# A nanobody against an acidic helical face of a DUF86 protein

A protein surface rich in carboxylates is difficult to recognize: each acid a binder covers loses water and needs a polar partner in exchange. The site on this DUF86 domain-containing protein from a Dehalococcoidia bacterium posed that problem on helices where acids lay among histidines, arginines and aliphatic side chains.

Target sequence: MSIRPDAVQLLDHMAEATELITHWTADRTLEGYLRDIYLRSAVERQFIIIGEAMNLLREVEPSAENRISEYRSIISFRNVLVHEFFQVDDSRVWNTVKEHLPTLHGEVAELIREYER

Starting nanobody, numbered sequentially along the chain: QVQLVESGGGLVQAGGSLRLSCAVSGRISRISAMGWFRQAPGKEREFVATISWLFGSTLYADSVKGRFTISRDTAKNMVFLQMNSLKIEDTALYYCAVNRVSLDPYPTGLEEYDYWGQGTQVTVSS

The two are predicted to dock like this:
Amino acid sequence: MSIRPDAVQLLDHMAEATELITHWTADRTLEGYLRDIYLRSAVERQFIIIGEAMNLLREVEPSAENRISEYRSIISFRNVLVHEFFQVDDSRVWNTVKEHLPTLHGEVAELIREYER
Amino acid sequence: QVQLVESGGGLVQAGGSLRLSCAVSGRISRISAMGWFRQAPGKEREFVATISWLFGSTLYADSVKGRFTISRDTAKNMVFLQMNSLKIEDTALYYCAVNRVSLDPYPTGLEEYDYWGQGTQVTVSS
């Protein structure tokens, strides 16, 4: 109970994870990503962190859920990575990185700045 | 409260060197980048250099490239600007600034920085 991170700390974990993924994949291609198990493992670990931070955010700041447009999709994606690892679609992970992560980061950044005001 | 304190400014002859320091104190859980900006009399504040906090990668304004070096100490929450081969046109009030959160590893715009120092004066004489 007394060791749970607050909303800003959770949002910071999401932001950092997103920045790491973006940095690691910036100069890569889908083909290169598919061939690089080290990179895929690193990216998946950060998505798991994002999803878990989002689950905890719902508990500590429920109103934030309405501010994150892909909230349920991100949690569902994390559940596949953790519980259905044998069904992970690497191309889908890559598409999520390129098409959806920037939006998540922007929404998270806005919340961080609002909550610190 | 977050506070940024610059130091190391002063008067120096053209061709000389100065090293600026900036310390971040107060309650801040994470930094995405830190930067240096400057404002000469009668001019708008302009970008000088930025450094990614997580990755250490850097970007410089063309006017200082090759002469200035930005560096960081993440353990102490400090950023530095080594200024060599100083020119009269480098005379300005130099500000450090914190980018709290950004996906862009090279934030150069004033609006991307959330916290600002009071500035330290650098005066370059002929």

All structures and binding changes described here were computed predictions rather than experimental observations.

At the outset, the binder's CDR1 faced target D12, E16 and E19, while CDR2 lay against L20 and H23. CDR3 stretched from target T22 and P102 across to R113 and E116. Each step mutated the working design, the best one up to that point.

## Step 1: F55→Y and D114→W

F55→Y with D114→W appeared to help predicted binding. In CDR2, Y55 kept the phenylalanine's contact with target H23 but left L20. In CDR3, W114 traded a salt bridge to target R113 for packing against I112 and R113, suggesting that a broad ring could serve in place of an exposed ion pair. Binder S102 also gained a backbone hydrogen bond to target E19, while V101 lost one to R113. Both mutations were carried forward.

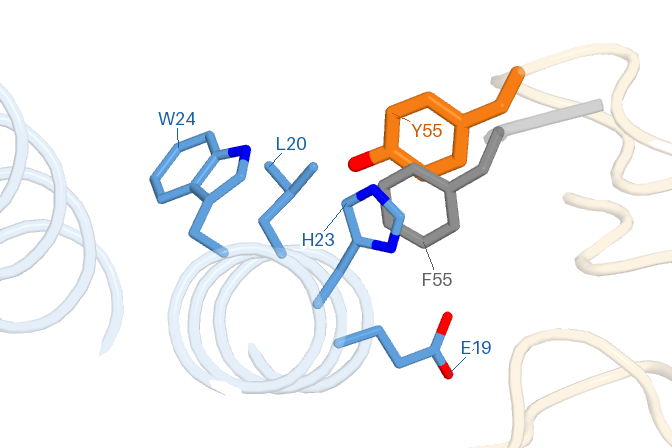
F55→Y near target L20 and H23, with the old side chain gray, the new one orange and target residues blue. In every panel, a dashed line is a polar contact in that particular model; a bond that most other predictions lack is treated as absent in the text.

## Step 2: Y55→I and S102→G

Given Y55→I and S102→G, the variant was expected to fall far short of the working design. I55 still touched target H23, and G102 kept the backbone hydrogen bond to E19, so the contacts did not explain the decline. Glycine may have made CDR3 harder to order.

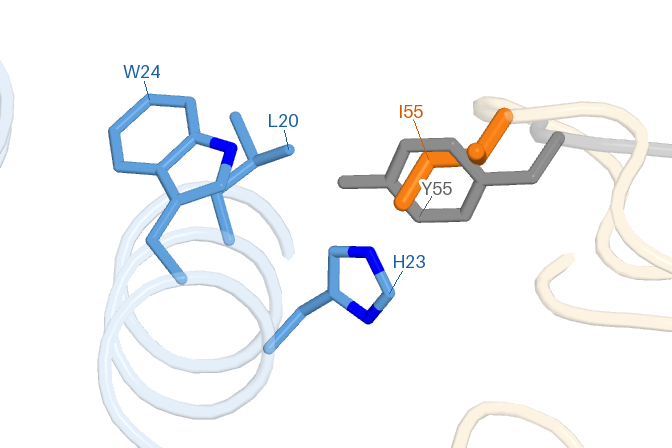
Y55→I beside target L20, H23 and W24.

## Step 3: R30→L and L103→N

Judged against the working design, the modelled hold of the R30→L, L103→N variant was far looser. No reliable complex emerged, leaving only the old contacts as a guide. Binder R30 had formed salt bridges with target D12 and E19, which leucine could not do. L103 had nestled among target T18, E19, T22, P102 and H105, where a polar amide probably fitted less well.

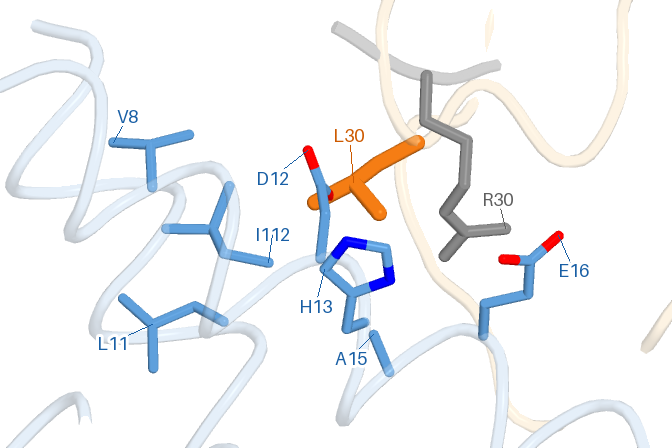
R30→L, overlaid on the earlier pose, near target D12, A15 and E16.

## Step 4: S29→A, Y55→D, L103→F and Y115→H

Introducing S29→A, Y55→D, L103→F and Y115→H was predicted to weaken binding greatly, and the variant's placement was uncertain. The binder gave up the hydroxyls with which S29 and Y115 had bonded to target D12 and E116. D55 added negative charge near an acidic helix, and F103 may have been too bulky for the leucine's niche.

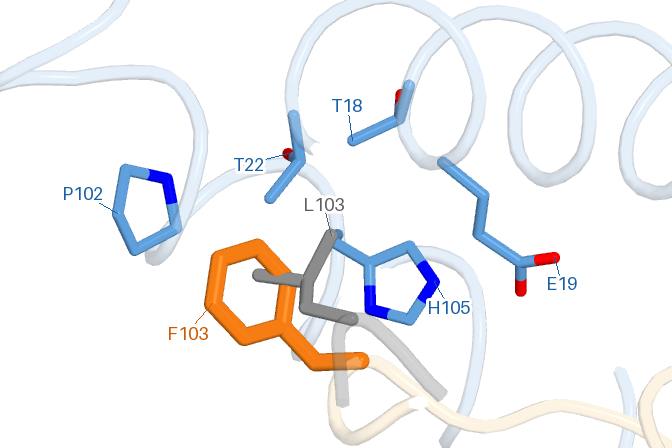
L103→F among target T22, P102 and H105.

## Step 5: R100→N and L103→R

Versus the working design, R100→N with L103→R bound far worse in the prediction and found no dependable pose. Asparagine could not reproduce binder R100's salt bridges to target D12 and E116, while arginine put a long, charged chain where L103 had packed. Either could have been responsible.

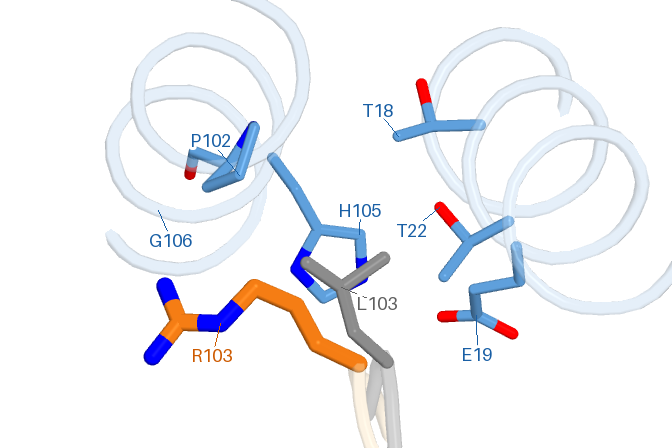
L103→R, overlaid on the earlier pose, near target T22, P102 and H105.

## Step 6: Y55→L, R100→I, S102→G and W114→D

Predicted affinity declined steeply with Y55→L, R100→I, S102→G and W114→D. L55 stayed against target H23, but I100 exchanged the salt bridges to D12 and E116 for packing on R113, and G102 lost its hydrogen bond to E19. D114 restored the original ion pair with target R113. Neither that nor new CDR1 hydrogen bonds to target Y115 and E116 evidently made up for the losses.

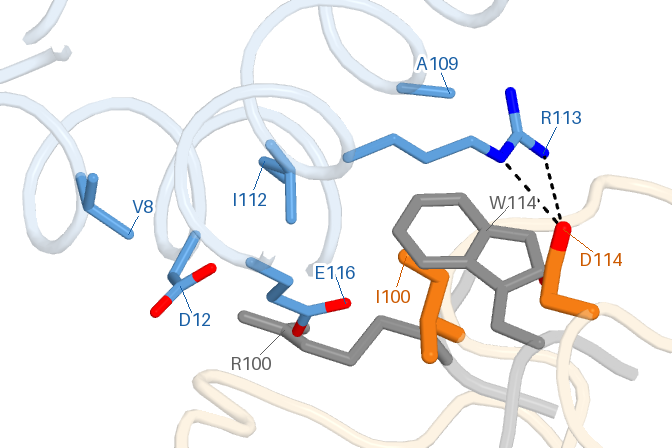
R100→I and W114→D near target D12, I112, R113 and E116.

## Step 7: S32→A and S52→R

S32→A together with S52→R seemed, by computation, to help binding. In CDR1, A32 surrendered the serine's hydrogen bond to target E19. In CDR2, where S52 had made no lasting contact, R52 reached that same glutamate with a salt bridge. Replacing a neutral partner with a charged one plausibly suited this acidic helix, though neither mutation was tested alone. Both entered the working design.

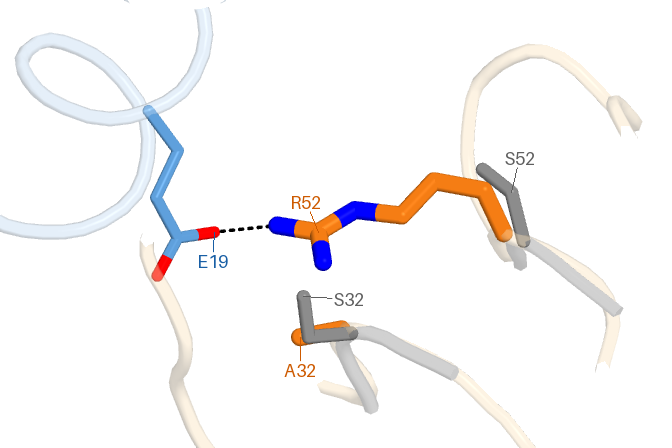
S32→A and S52→R around target E19.

## Step 8: R100→S and W114→D

With R100→S and W114→D, the variant was expected to bind far less well than the working design, and it could not be placed with confidence. Binder R100 had paired with target D12 and E116 and packed against I112, while W114 had covered I112 and R113. Shrinking both at once may have left too little contact along that helix.

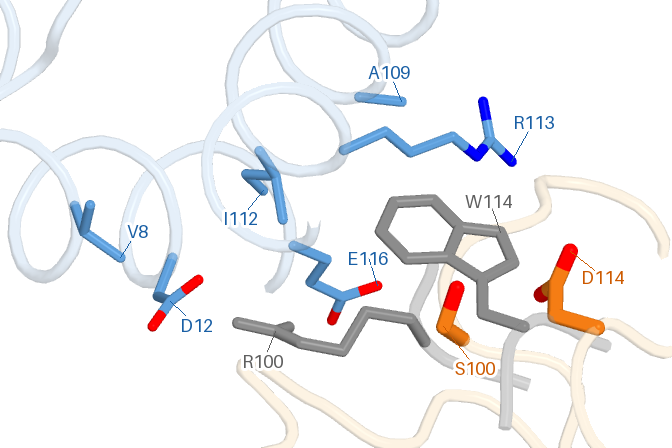
R100→S and W114→D facing target D12, I112, R113 and E116.

## Step 9: Y55→N, T58→I, R100→S and L110→A

The variant combining Y55→N, T58→I, R100→S and L110→A had a firmer predicted hold than the working design. N55 let go of target H23, and binder positions 58 and 110 made no persistent contact before or after. S100 replaced the arginine's salt bridges with a hydrogen bond to target E116.

Elsewhere, binder R27 and S29 settled against target Y115, with R27 hydrogen-bonding to its backbone, although R30 lost its salt bridge to D12. The smaller residue at 100 perhaps let CDR1 move closer. R100→S had fared poorly alongside W114→D, so its effect seemed to depend on its companions. All four mutations were kept.

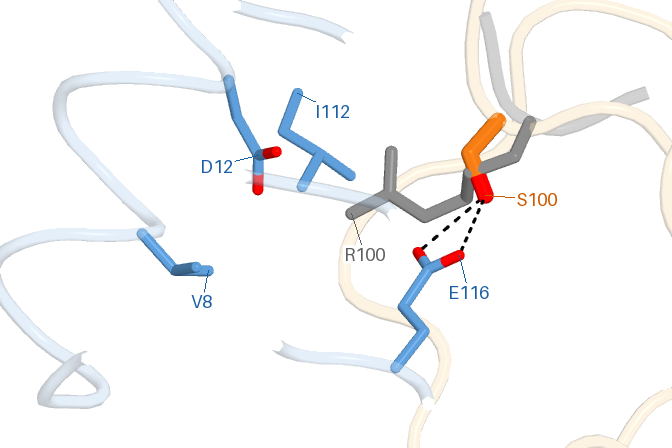
R100→S near target V8, D12, I112 and E116.

## Step 10: S29→G and W114→D

When S29→G and W114→D were introduced, modelled binding weakened sharply. Binder S29 had packed against target V8 and Y115 and hydrogen-bonded to D12 and E116; glycine retained only the backbone bond to E116. W114, by then resting on target A109 and R113, became an aspartate that merely grazed R113. Binder R30 regained its salt bridge with D12, apparently too little compensation.

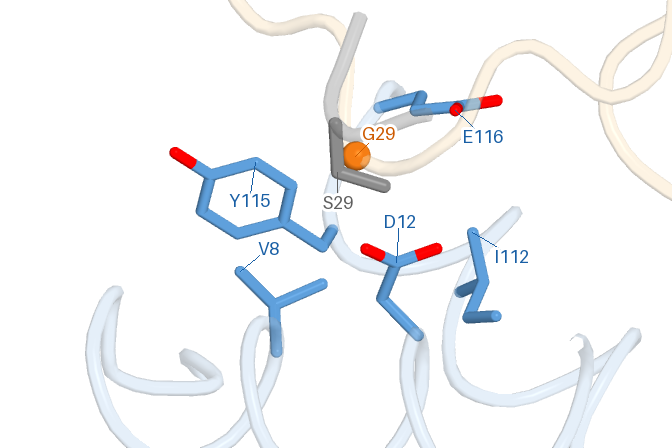
S29→G among target V8, D12, Y115 and E116.

## Step 11: S29→L and S100→T

Relative to the working design, S29→L with S100→T was predicted to bind far worse, with no trustworthy pose. Both binder serines had hydrogen-bonded to target E116. Leucine lacked the hydroxyl, and threonine kept it but added a methyl group, so lost bonding or crowding could have contributed.

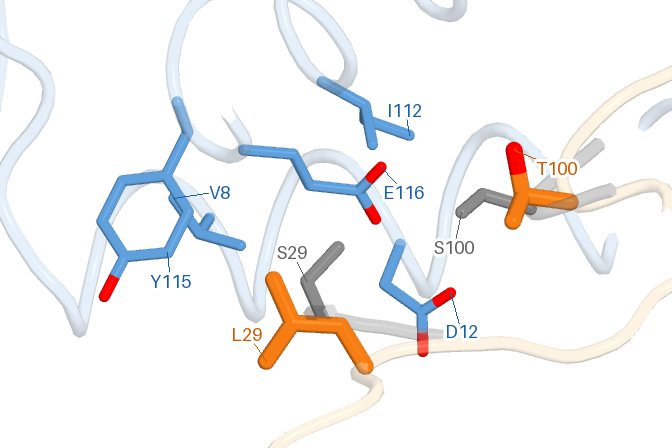
S29→L and S100→T near target D12, I112 and E116.

## Step 12: R52→H, L54→P, D104→G and P105→G

Computed affinity dropped heavily with R52→H, L54→P, D104→G and P105→G, and the binding mode was unresolved. Target H23 had been hydrogen-bonded by binder R52 in the working design, packed against by P105 and brushed by D104. Binder L54 had lain on target E16 and L20. Besides disturbing these contacts, the proline and glycines probably reshaped both loops.

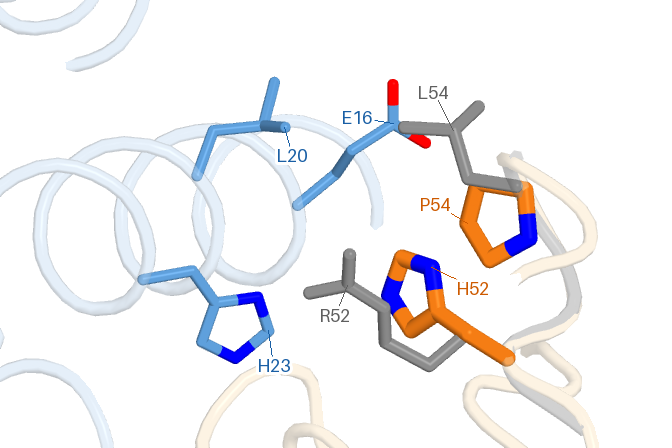
L54→P and R52→H, overlaid on the earlier pose, near target E16, L20 and H23.

## Step 13: P105→R and Y115→E

P105→R with Y115→E appeared to hurt predicted binding badly and yielded no convincing complex. Arginine replaced the rigid ring that had rested on target H23. Binder Y115 had packed against and hydrogen-bonded to target E116, which a glutamate would more likely repel.

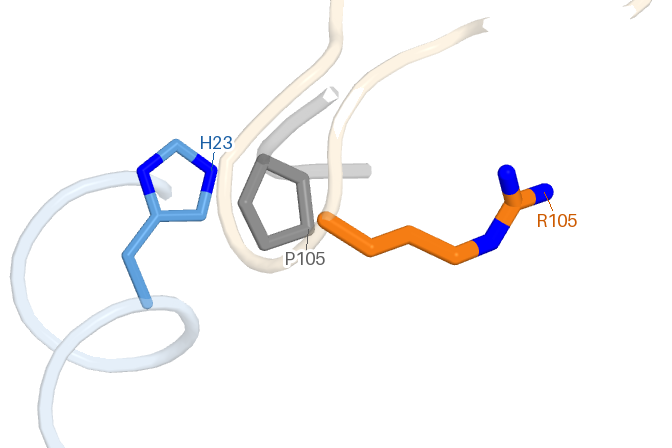
P105→R, overlaid on the earlier pose, beside target H23.

## Step 14: R27→K, S100→I, S102→K and P105→A

Given R27→K, S100→I, S102→K and P105→A, binding was expected to fall well below that of the working design, and the pose was doubtful. Lysine kept binder R27's charge but lacked its flat guanidinium near target Y115. I100 had no hydroxyl for target E116. The other mutations may have disturbed the CDR3 segment where S102's backbone had bonded to target E19 and H23.

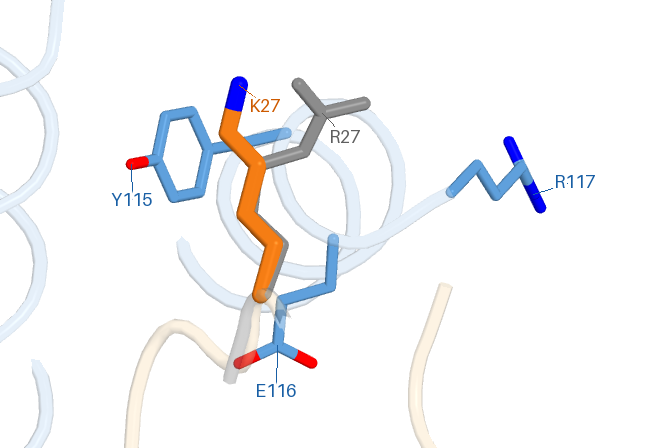
R27→K, overlaid on the earlier pose, near target Y115, E116 and R117.

## Step 15: S29→E and Y115→F

Against the working design, the S29→E, Y115→F variant had a much looser computed hold and no secure placement. E29 put a carboxylate where serine had bonded to target D12 and E116, inviting repulsion. Binder F115 preserved the ring but removed the hydroxyl that had served target E116.

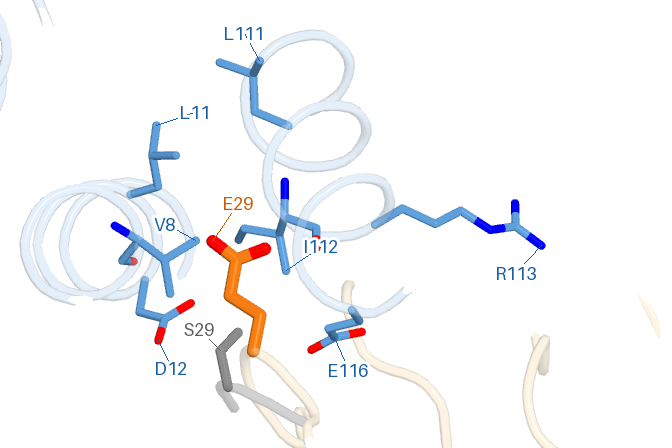
S29→E, overlaid on the earlier pose, near target V8, D12 and E116.

## Step 16: R27→E and W114→M

Introducing R27→E and W114→M was predicted to weaken binding severely, leaving the complex ill defined. Binder R27 had lain against target Y115 and E116, where a reversed charge was probably unwelcome. Methionine remained hydrophobic but offered target A109 and R113 less surface than tryptophan had.

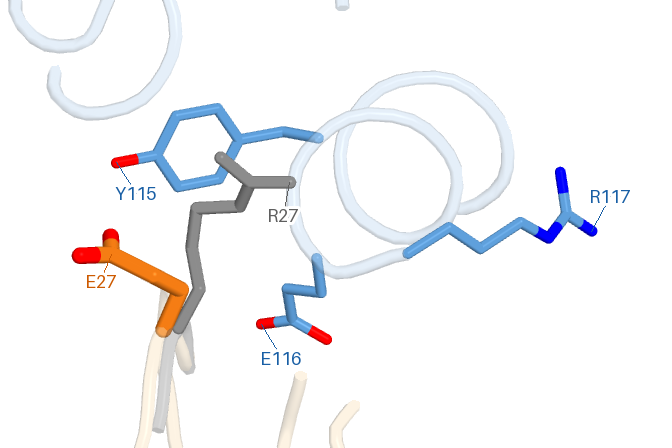
R27→E, overlaid on the earlier pose, near target Y115, E116 and R117.

## Step 17: R30→Y and P105→F

Versus the working design, R30→Y with P105→F bound far worse in the model, which gave no credible pose. Binder R30 had stretched over target D12, A15 and E16 and paired with E19, a salt bridge unavailable to tyrosine. F105 exchanged proline's backbone constraint for bulk beside target H23.

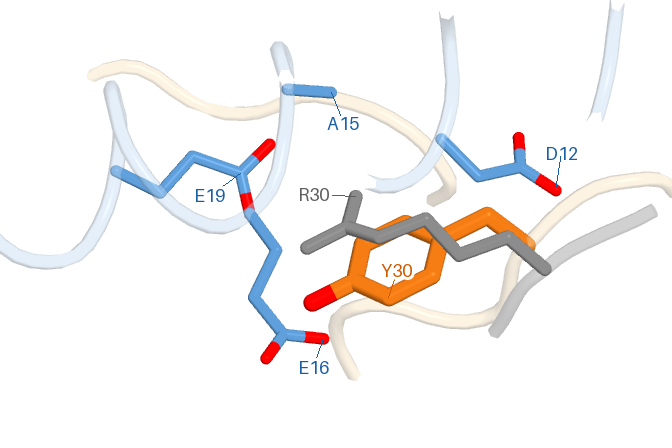
R30→Y, overlaid on the earlier pose, near target D12, A15, E16 and E19.

## The resulting design

The best design came from step 9. It carried S32→A, S52→R, F55→N, T58→I, R100→S, L110→A and D114→W, had a confidently modelled interface, and was predicted to bind far better than the starting nanobody.

Final sequence: QVQLVESGGGLVQAGGSLRLSCAVSGRISRIAAMGWFRQAPGKEREFVATIRWLNGSILYADSVKGRFTISRDTAKNMVFLQMNSLKIEDTALYYCAVNSVSLDPYPTGAEEYWYWGQGTQVTVSS

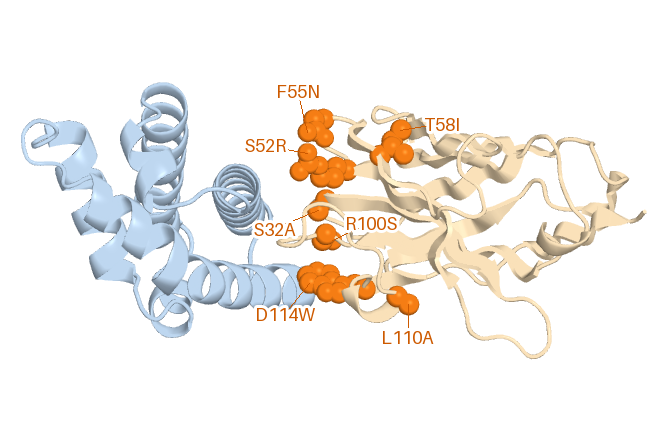
The final complex, with the target pale blue, the binder pale orange and side chains differing from the start as orange spheres.

## What this target asked of a binder

Because mutations always came in groups, these preferences remained inferences. The predictions favored small hydroxyl residues at binder 29 and 100 and tyrosine at 115, converging on target E116. They favored arginine at binder 27 against target Y115, at 30 across the acidic helix to E19, and at 52 within reach of E19 or H23.

Packing came from binder L54 on target E16 and L20, V101 on H105 and A109, L103 on T22, P102 and H105, P105 on H23, and W114 on A109 and R113. The backbone at binder S102 and L103 added hydrogen bonds around target E19 and H23. Contact from binder 55 appeared dispensable, as did arginine at 100 in the right context.

The predictions disfavored variants that placed acids at binder 27, 29 or 115, put glycine into CDR1 or CDR3, or replaced L103, P105 or W114. Overall, they favored hydroxyls and arginines facing the target's carboxylates, with well-fitted nonpolar side chains alongside.